Student: The target is an Lrp/AsnC family transcriptional regulator: MNGLDTTDINILNLIQNDAQLTHKEISWKTNKSLSAIQVRIRKLQEIGIIKKFVTLLDRNKVGKELAVFTAIKLSNCGQEALLEFQQHVVAFEEVMECYHMSGVKDFLLKVVVSDMGAYNLFIMERLSLVPHIGGVESLFVISESKHETAYKLKLPQ

The starting design is a 64-residue minibinder: GEAARRRIVDLTVPALDPRGRERFPVTHRLLLADFLDLKERAPEGWAQFPEAVARLDRLARAAR

A model of the two together, with the target as the first chain:
């Protein structure tokens, strides 16, 4: 890891799994002073390695029970059509992830909604108004066996 | 049987805009068993495609 030492990596491995750890708790776990931890975390934020702190929710318990991977084929694959499509879909609150794909489909969206009725409304009121869509394939998430956000970082030797 | 329930089925419907105009095709790609599970969880969400849903229901019953 360029520019990161053992302590930086230990901090990142700790906070990715529990952002509620206080700087004192991190200080204890890493055997570094509180001030050293504070300086290091601020540095990691300033250089953009720590992007932001968020809380992960169980989507089923908050009524977002349907996840769909929605594959998009554009009717026109020109650069302007790709950019215009992206601008529209990244603005939709139902779209949690948007990927430009290398396969036979042009984009893959992760759409999270309450139920099939809400998905139908998303298609009618959001997606149907986006230019350049040639076709859509819905792949429904039946279960999520793993949803991990923590990258396991190797310690330097 | 169980092989029939693992059959991949495509439900293709038009995407309609709020004025009812057809914009592009949408294909919901499902295992037949998964269609039954999703429909049981939210039956009203599938009611707007009654002929296609009835067809899939008949296929699912025949597969049992």
């Amino acid at each position: 890891m360029n520019g990161l030492d053992t302590t930086d990596i230990n901090i990142l491995n700790l906070i990715q799994n529990d952002a509620q750890l206080t700087h004192k708790e991190i200080s204890w776990k890493t055997n570094k002073s509180l001030s050293a931890i504070q300086v290091r975390i601020r540095k990691l934020q300033e250089i953009g390695i720590i992007k932001k702190f968020v809380t992960l929710l169980d989507r089923n318990k908050v009524g977002k029970e349907l996840a769909v991977f929605t594959a998009i084929k554009l009717s026109n694959c020109g650069q302007e059509a790709l950019l215009e499509f992206q601008q529209h879909v990244v603005a939709f609150e139902e779209v949690m992830e948007c990927y430009h794909m290398s396969g036979v489909k042009d984009f893959l969206l992760k759409v999270v909604v309450s139920d099939m009725g809400a998905y139908n409304l998303f298609i009618m009121e959001r997606l149907s108004l986006v230019p350049h869509i040639g076709g859509v394939e819905s792949l429904f998430v039946i279960s999520e066996s793993k949803h991990e956000t923590a990258y396991k970082l190797k310690l330097p030797q | 049987g169980e092989a029939a329930r693992r059959r991949i089925v495509d439900l293709t419907v038009p995407a309609l805009d709020p004025r009812g105009r057809e914009r592009f095709p949408v294909t919901h790609r499902l295992l037949l068993a998964d269609f039954l599970d999703l429909k049981e969880r939210a039956p009203e969400g599938w009611a707007q495609f009654p002929e296609a849903v009835a067809r899939l229901d008949r296929l699912a019953r025949a597969a049992r």

How does it sit on the target?

Tutor: Every structure and outcome here is a prediction, with no binding measurement behind it. The binder's second strand pairs with a target strand through backbone hydrogen bonds to Val136 and Ser138. Binder Phe24 and Val26 rest on nonpolar side chains, including target Leu127 and Ile123, while the binder's second and third helices reach target Phe140, Ile142, Met116 and Asn120. This design is our first reference, and each step changes one binder residue in the current reference.

Student: Phe49, in a loop, rests on target Asn120. Should Phe49His be considered a gain-of-binding variant?

Tutor: No, the predicted effect is neutral. Histidine makes no lasting target contact, suggesting that the phenyl ring contributes little there.

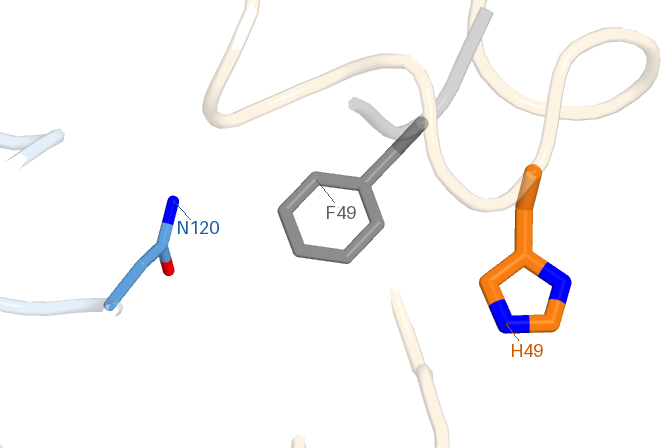
Phe49His beside target Asn120, with the old side chain gray, the new one orange and target residues blue. In every panel, a dashed line is a polar contact in that particular model; only those that persist from model to model count as bonds in the text.

Student: Asp34, on the second helix, touches target Ile142. So if I introduce Asp34Glu, does binding go down?

Tutor: No, predicted binding holds steady. Glutamate still meets Ile142, so the extra methylene apparently fits.

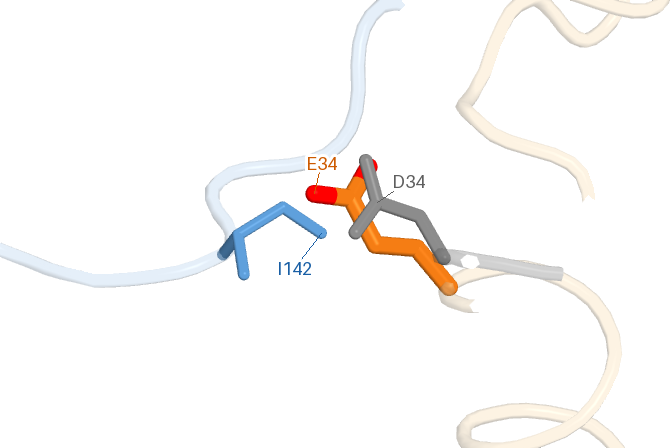
Asp34Glu beside target Ile142.

Student: At that same Ile142 contact, could you help me understand how Asp34Gln affects recognition?

Tutor: Predicted recognition suffers greatly. The binder can no longer be placed reliably, so contacts cannot explain the loss.

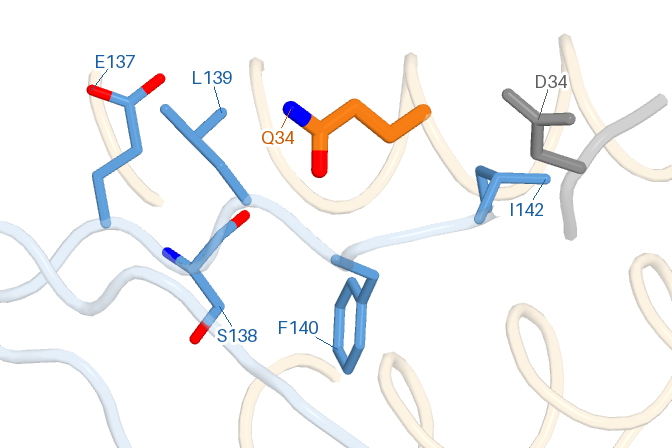
Asp34Gln laid onto the reference's pose, with target Glu137, Ser138, Leu139, Phe140 and Ile142.

Student: Leu16, on the first strand, grazes target Met124 and Ser128. Does Leu16Met compromise recognition?

Tutor: No, modelled recognition is unaffected. Methionine brushes the same pair, and both side chains are probably too peripheral to matter much.

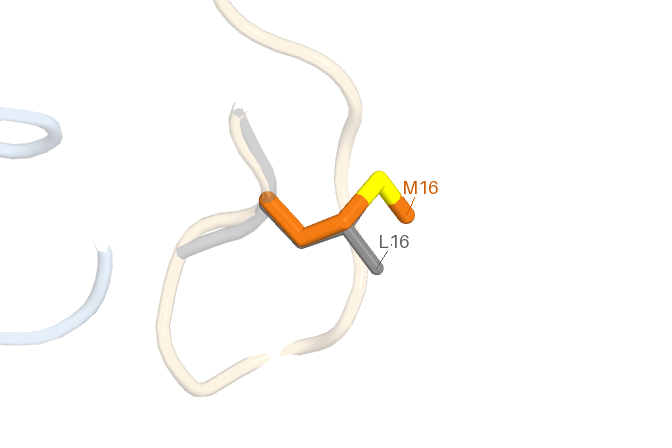
Leu16Met, with no target residue near enough to draw.

Student: Leu31, on the second strand, has no stable target contact. Does Leu31Ser strengthen or weaken the complex?

Tutor: It is predicted to strengthen it, and Ser31 enters the reference. Serine makes no stable contact either, and binder Leu30 eases off target Phe140. The contacts don't explain the gain.

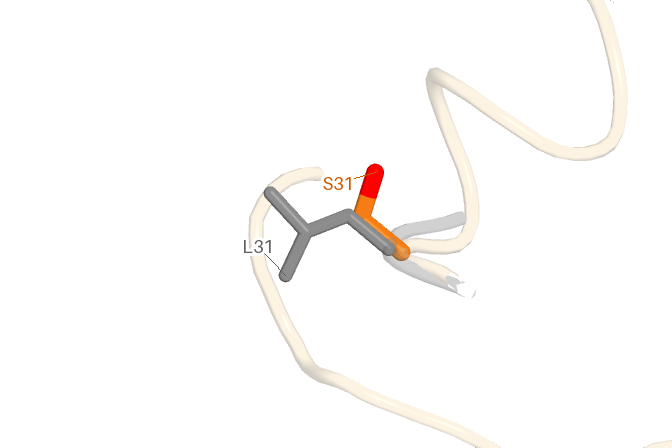
Leu31Ser, with no target residue within drawing range.

Student: His28, on that strand, nestles among target Met116, Tyr119, Ser138 and Phe140, hydrogen-bonding to Ser138. Is His28Tyr a gain-of-binding variant?

Tutor: No, it loses predicted binding. Tyrosine keeps those neighbours but bonds to target Asn120 instead of Ser138. Its longer reach may suit this reference less well.

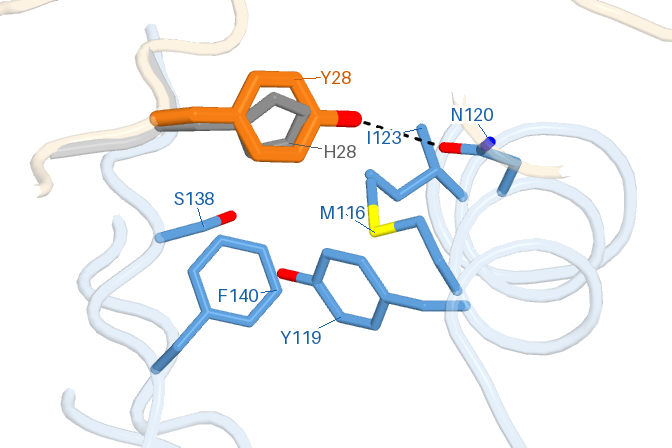
His28Tyr among target Met116, Tyr119, Asn120, Ser138 and Phe140.

Student: Ala42, in a loop, only skims target Asp115 and Met116. If I introduce Ala42Trp, does binding go down?

Tutor: No, predicted binding goes up, and Trp42 joins Ser31 in the reference. The indole lies against target Glu65, Leu66, Asp115 and Met116, and binder Arg41 gains a salt bridge to Glu65. The broad ring probably covers surface that a methyl group cannot reach.

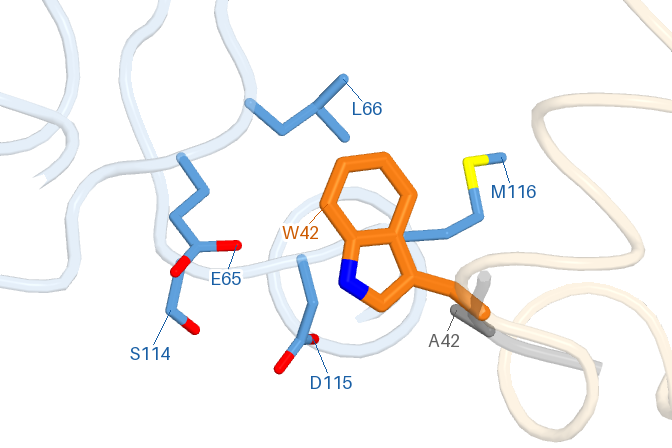
Ala42Trp with target Glu65, Leu66, Ser114, Asp115 and Met116.

Student: Asp10, on the first strand, makes no lasting target contact. I wonder what Asp10Glu does to recognition.

Tutor: Computed recognition looks essentially the same. Binder Leu30 returns to target Phe140, but glutamate keeps the charge and stays off the interface, which probably explains the indifference.

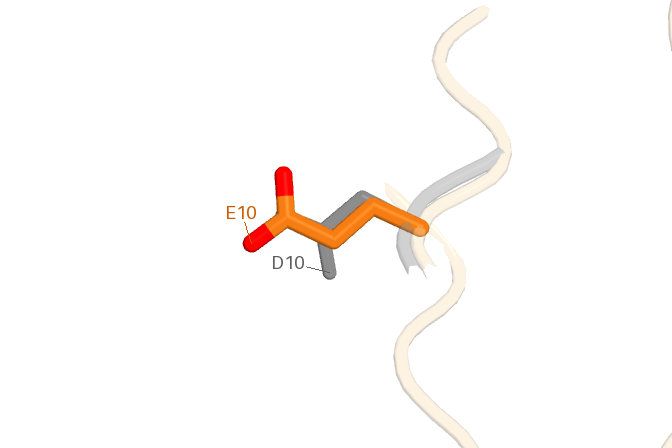
Asp10Glu, with no target residue close enough to show.

Student: Back at Asp34, against target Ile142, does Asp34Val compromise recognition?

Tutor: No, predicted recognition is unaffected. Valine keeps the Ile142 contact. Binder Leu30 meets target Phe140 while binder Trp46, which touches that ring in the reference, leaves it, and binder Gln48 leaves target Asn120. Negative charge seems unnecessary in this reference, so lost charge is a doubtful explanation for the glutamine result.

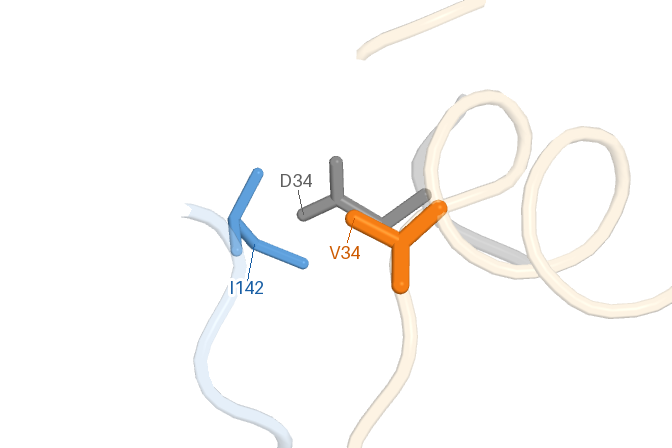
Asp34Val beside target Ile142.

Student: Phe49 still rests on target Asn120. Does Phe49Leu strengthen or weaken the complex?

Tutor: Neither, by prediction. Leucine only brushes target Met116 and Asn120, binder Gln48 loses Asn120, and binder Leu38 gains target Ile142. As with histidine, the phenyl ring appears dispensable.

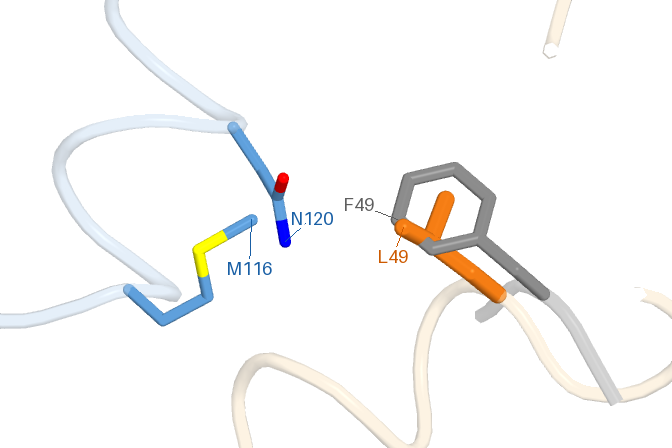
Phe49Leu with target Met116 and Asn120.

Student: Leu38, on the second helix, leans on target Phe140. Should Leu38Val count as a gain-of-binding variant?

Tutor: No, it is predicted to lose binding. Valine hardly reaches target Phe140 and Ile142. Although binder Leu30 regains Phe140, the Arg41 salt bridge disappears and Trp42 loses target Met116. Valine is shorter and less suited to helices, so it may seat this region poorly.

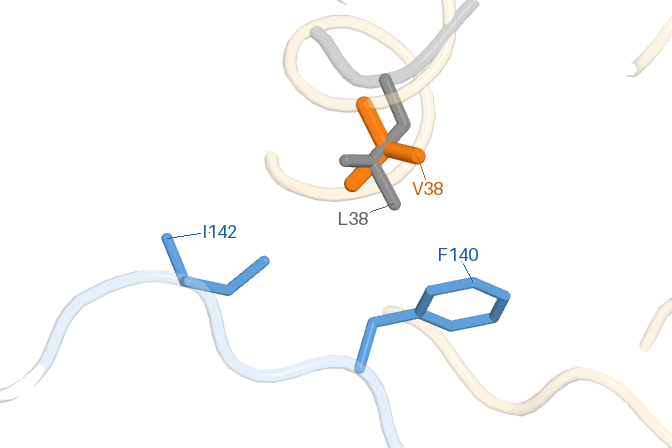
Leu38Val with target Phe140 and Ile142.

Student: Arg23, on the second strand, lies against target Ser128 and hydrogen-bonds to its backbone. With Arg23His, does binding go down?

Tutor: Yes, predicted binding drops. Histidine keeps the hydrogen bond but loses the packing, and binder Pro18 shifts from target Met124 to Leu129. Arginine's long side chain probably provides a fit that the bond alone cannot.

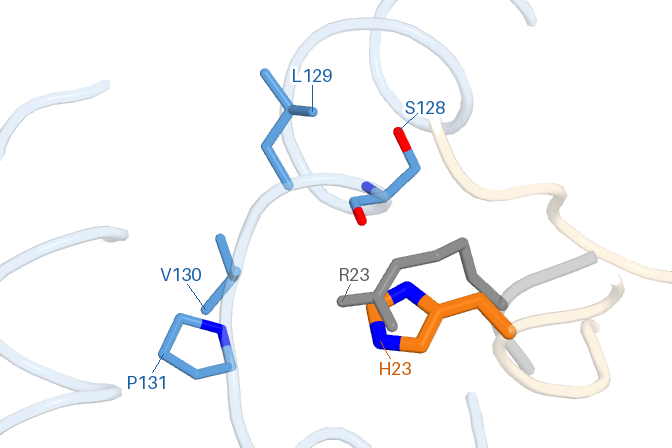
Arg23His with target Ser128, Leu129, Val130 and Pro131.

Student: Returning to Leu38 on target Phe140, could you explain the effect of Leu38Arg on recognition?

Tutor: Modelled recognition suffers badly. Arginine still meets Phe140 and adds a hydrogen bond to the backbone of target Val141. However, binder Arg41 and Trp42 both lose target Glu65, and Trp46 loses Phe140. Taken with valine, this suggests that leucine's size and nonpolar shape support the surrounding contacts.

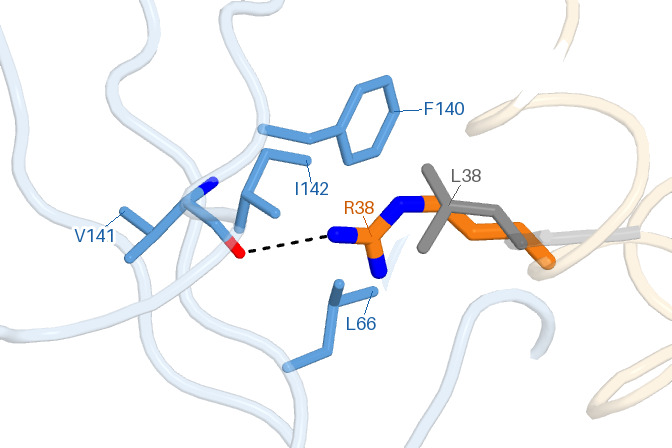
Leu38Arg with target Leu66, Phe140, Val141 and Ile142.

Student: Arg29, on the second strand, touches target Glu137 and Leu139, forms a salt bridge with Glu137 and pairs backbones with Ser138. Does Arg29Lys strengthen or weaken the complex?

Tutor: It is expected to do neither. Lysine loses the salt bridge but retains the packing and backbone bond, which may matter more. Binder Leu30 also replaces Trp46 on target Phe140.

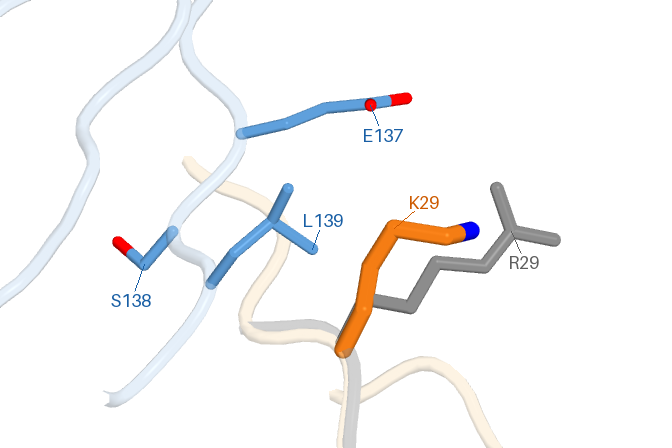
Arg29Lys with target Glu137, Ser138 and Leu139.

Student: Next along the strand, Leu30 only grazes target Phe140 in the reference. Does Leu30Ala make the complex stronger or weaker?

Tutor: Stronger, by prediction, so Ala30 enters the reference. Alanine has no persistent target contact, and binder His28 loses target Met116. Trimming a marginal side chain might relieve crowding, but the contacts don't establish a reason.

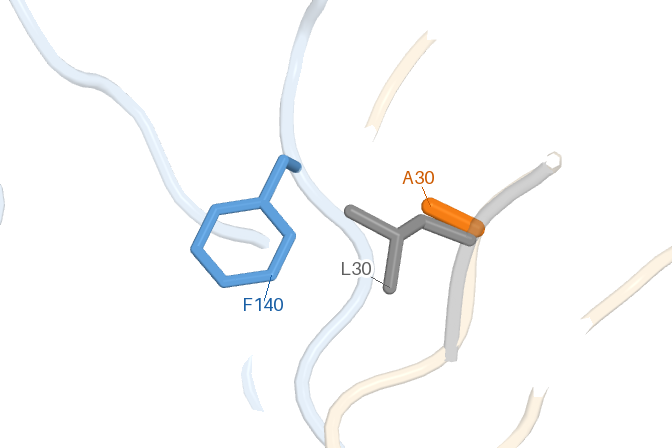
Leu30Ala beside target Phe140.

Student: His28 now touches target Tyr119, Ser138 and Phe140, still hydrogen-bonding to Ser138. On this reference, is His28Tyr a gain-of-binding variant?

Tutor: No, the computed effect is neutral, so histidine stays. Tyrosine keeps those neighbours and adds target Met116 but loses the hydrogen bond, while binder Val26 loses target Ile123. The same change was costly before Trp42 and Ala30 arrived, so its effect seems to depend on its surroundings. Recovering Met116 may now offset the lost bond.

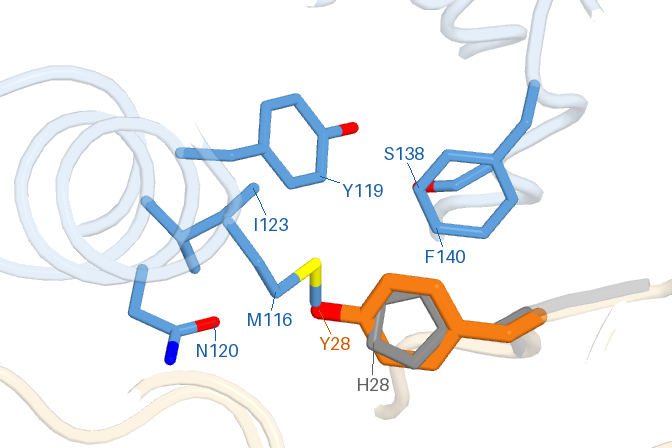
His28Tyr with target Met116, Tyr119, Ile123, Ser138 and Phe140.

Student: Pro18, in a loop, sits against target Met124. If I introduce Pro18Glu, does binding go down?

Tutor: Yes, modelled binding drops. Glutamate leaves Met124 and only skims target Leu129. Binder Arg23 loses its packing against target Ser128 but bonds to the backbone of target Val130, His28 regains target Met116, and Trp46 loses target Phe140. Rigid, nonpolar proline probably suits both the loop and the methionine better than a flexible acid.

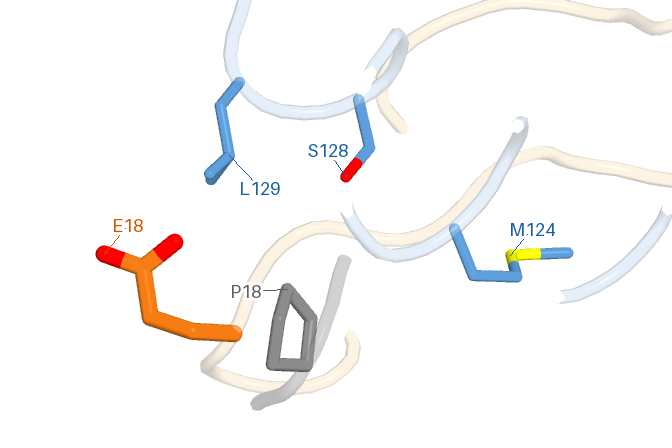
Pro18Glu with target Met124, Ser128 and Leu129.

Student: Which design comes out best overall?

Tutor: The one carrying Leu30Ala, Leu31Ser and Ala42Trp. It is predicted to bind far better than the start, with a confidently modelled interface: GEAARRRIVDLTVPALDPRGRERFPVTHRASLADFLDLKERWPEGWAQFPEAVARLDRLARAAR

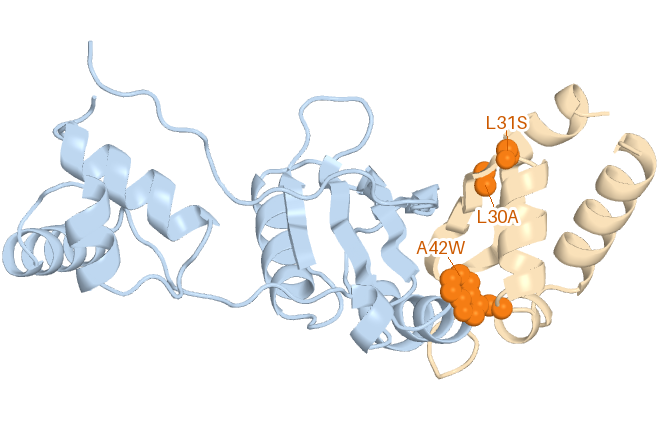
The final complex, with the target pale blue, the binder pale orange and the side chains that differ from the start as orange spheres.

Student: So what does this target want from a binder?

Tutor: The predictions favor a strand paired with target Val136 and Ser138, carrying nonpolar Phe24 and Val26, though no step changes those two. Around it, they favor binder Pro18 against target Met124, the long Arg23 against Ser128, Leu38 against Phe140, and a broad aromatic Trp42 over Glu65, Leu66, Asp115 and Met116, with Arg41 bridging to Glu65. Histidine is the safer choice at binder position 28, and small residues are favored at 30 and 31, for unclear reasons.

Binder positions 10, 16, 29 and 49 tolerate the changes tried, and 34 accepts glutamate or valine. The predictions argue against glutamine at 34, valine or arginine at 38, histidine at 23 and glutamate at 18. As Leu38Arg suggests, a new hydrogen bond may not repay the loss of neighbouring contacts.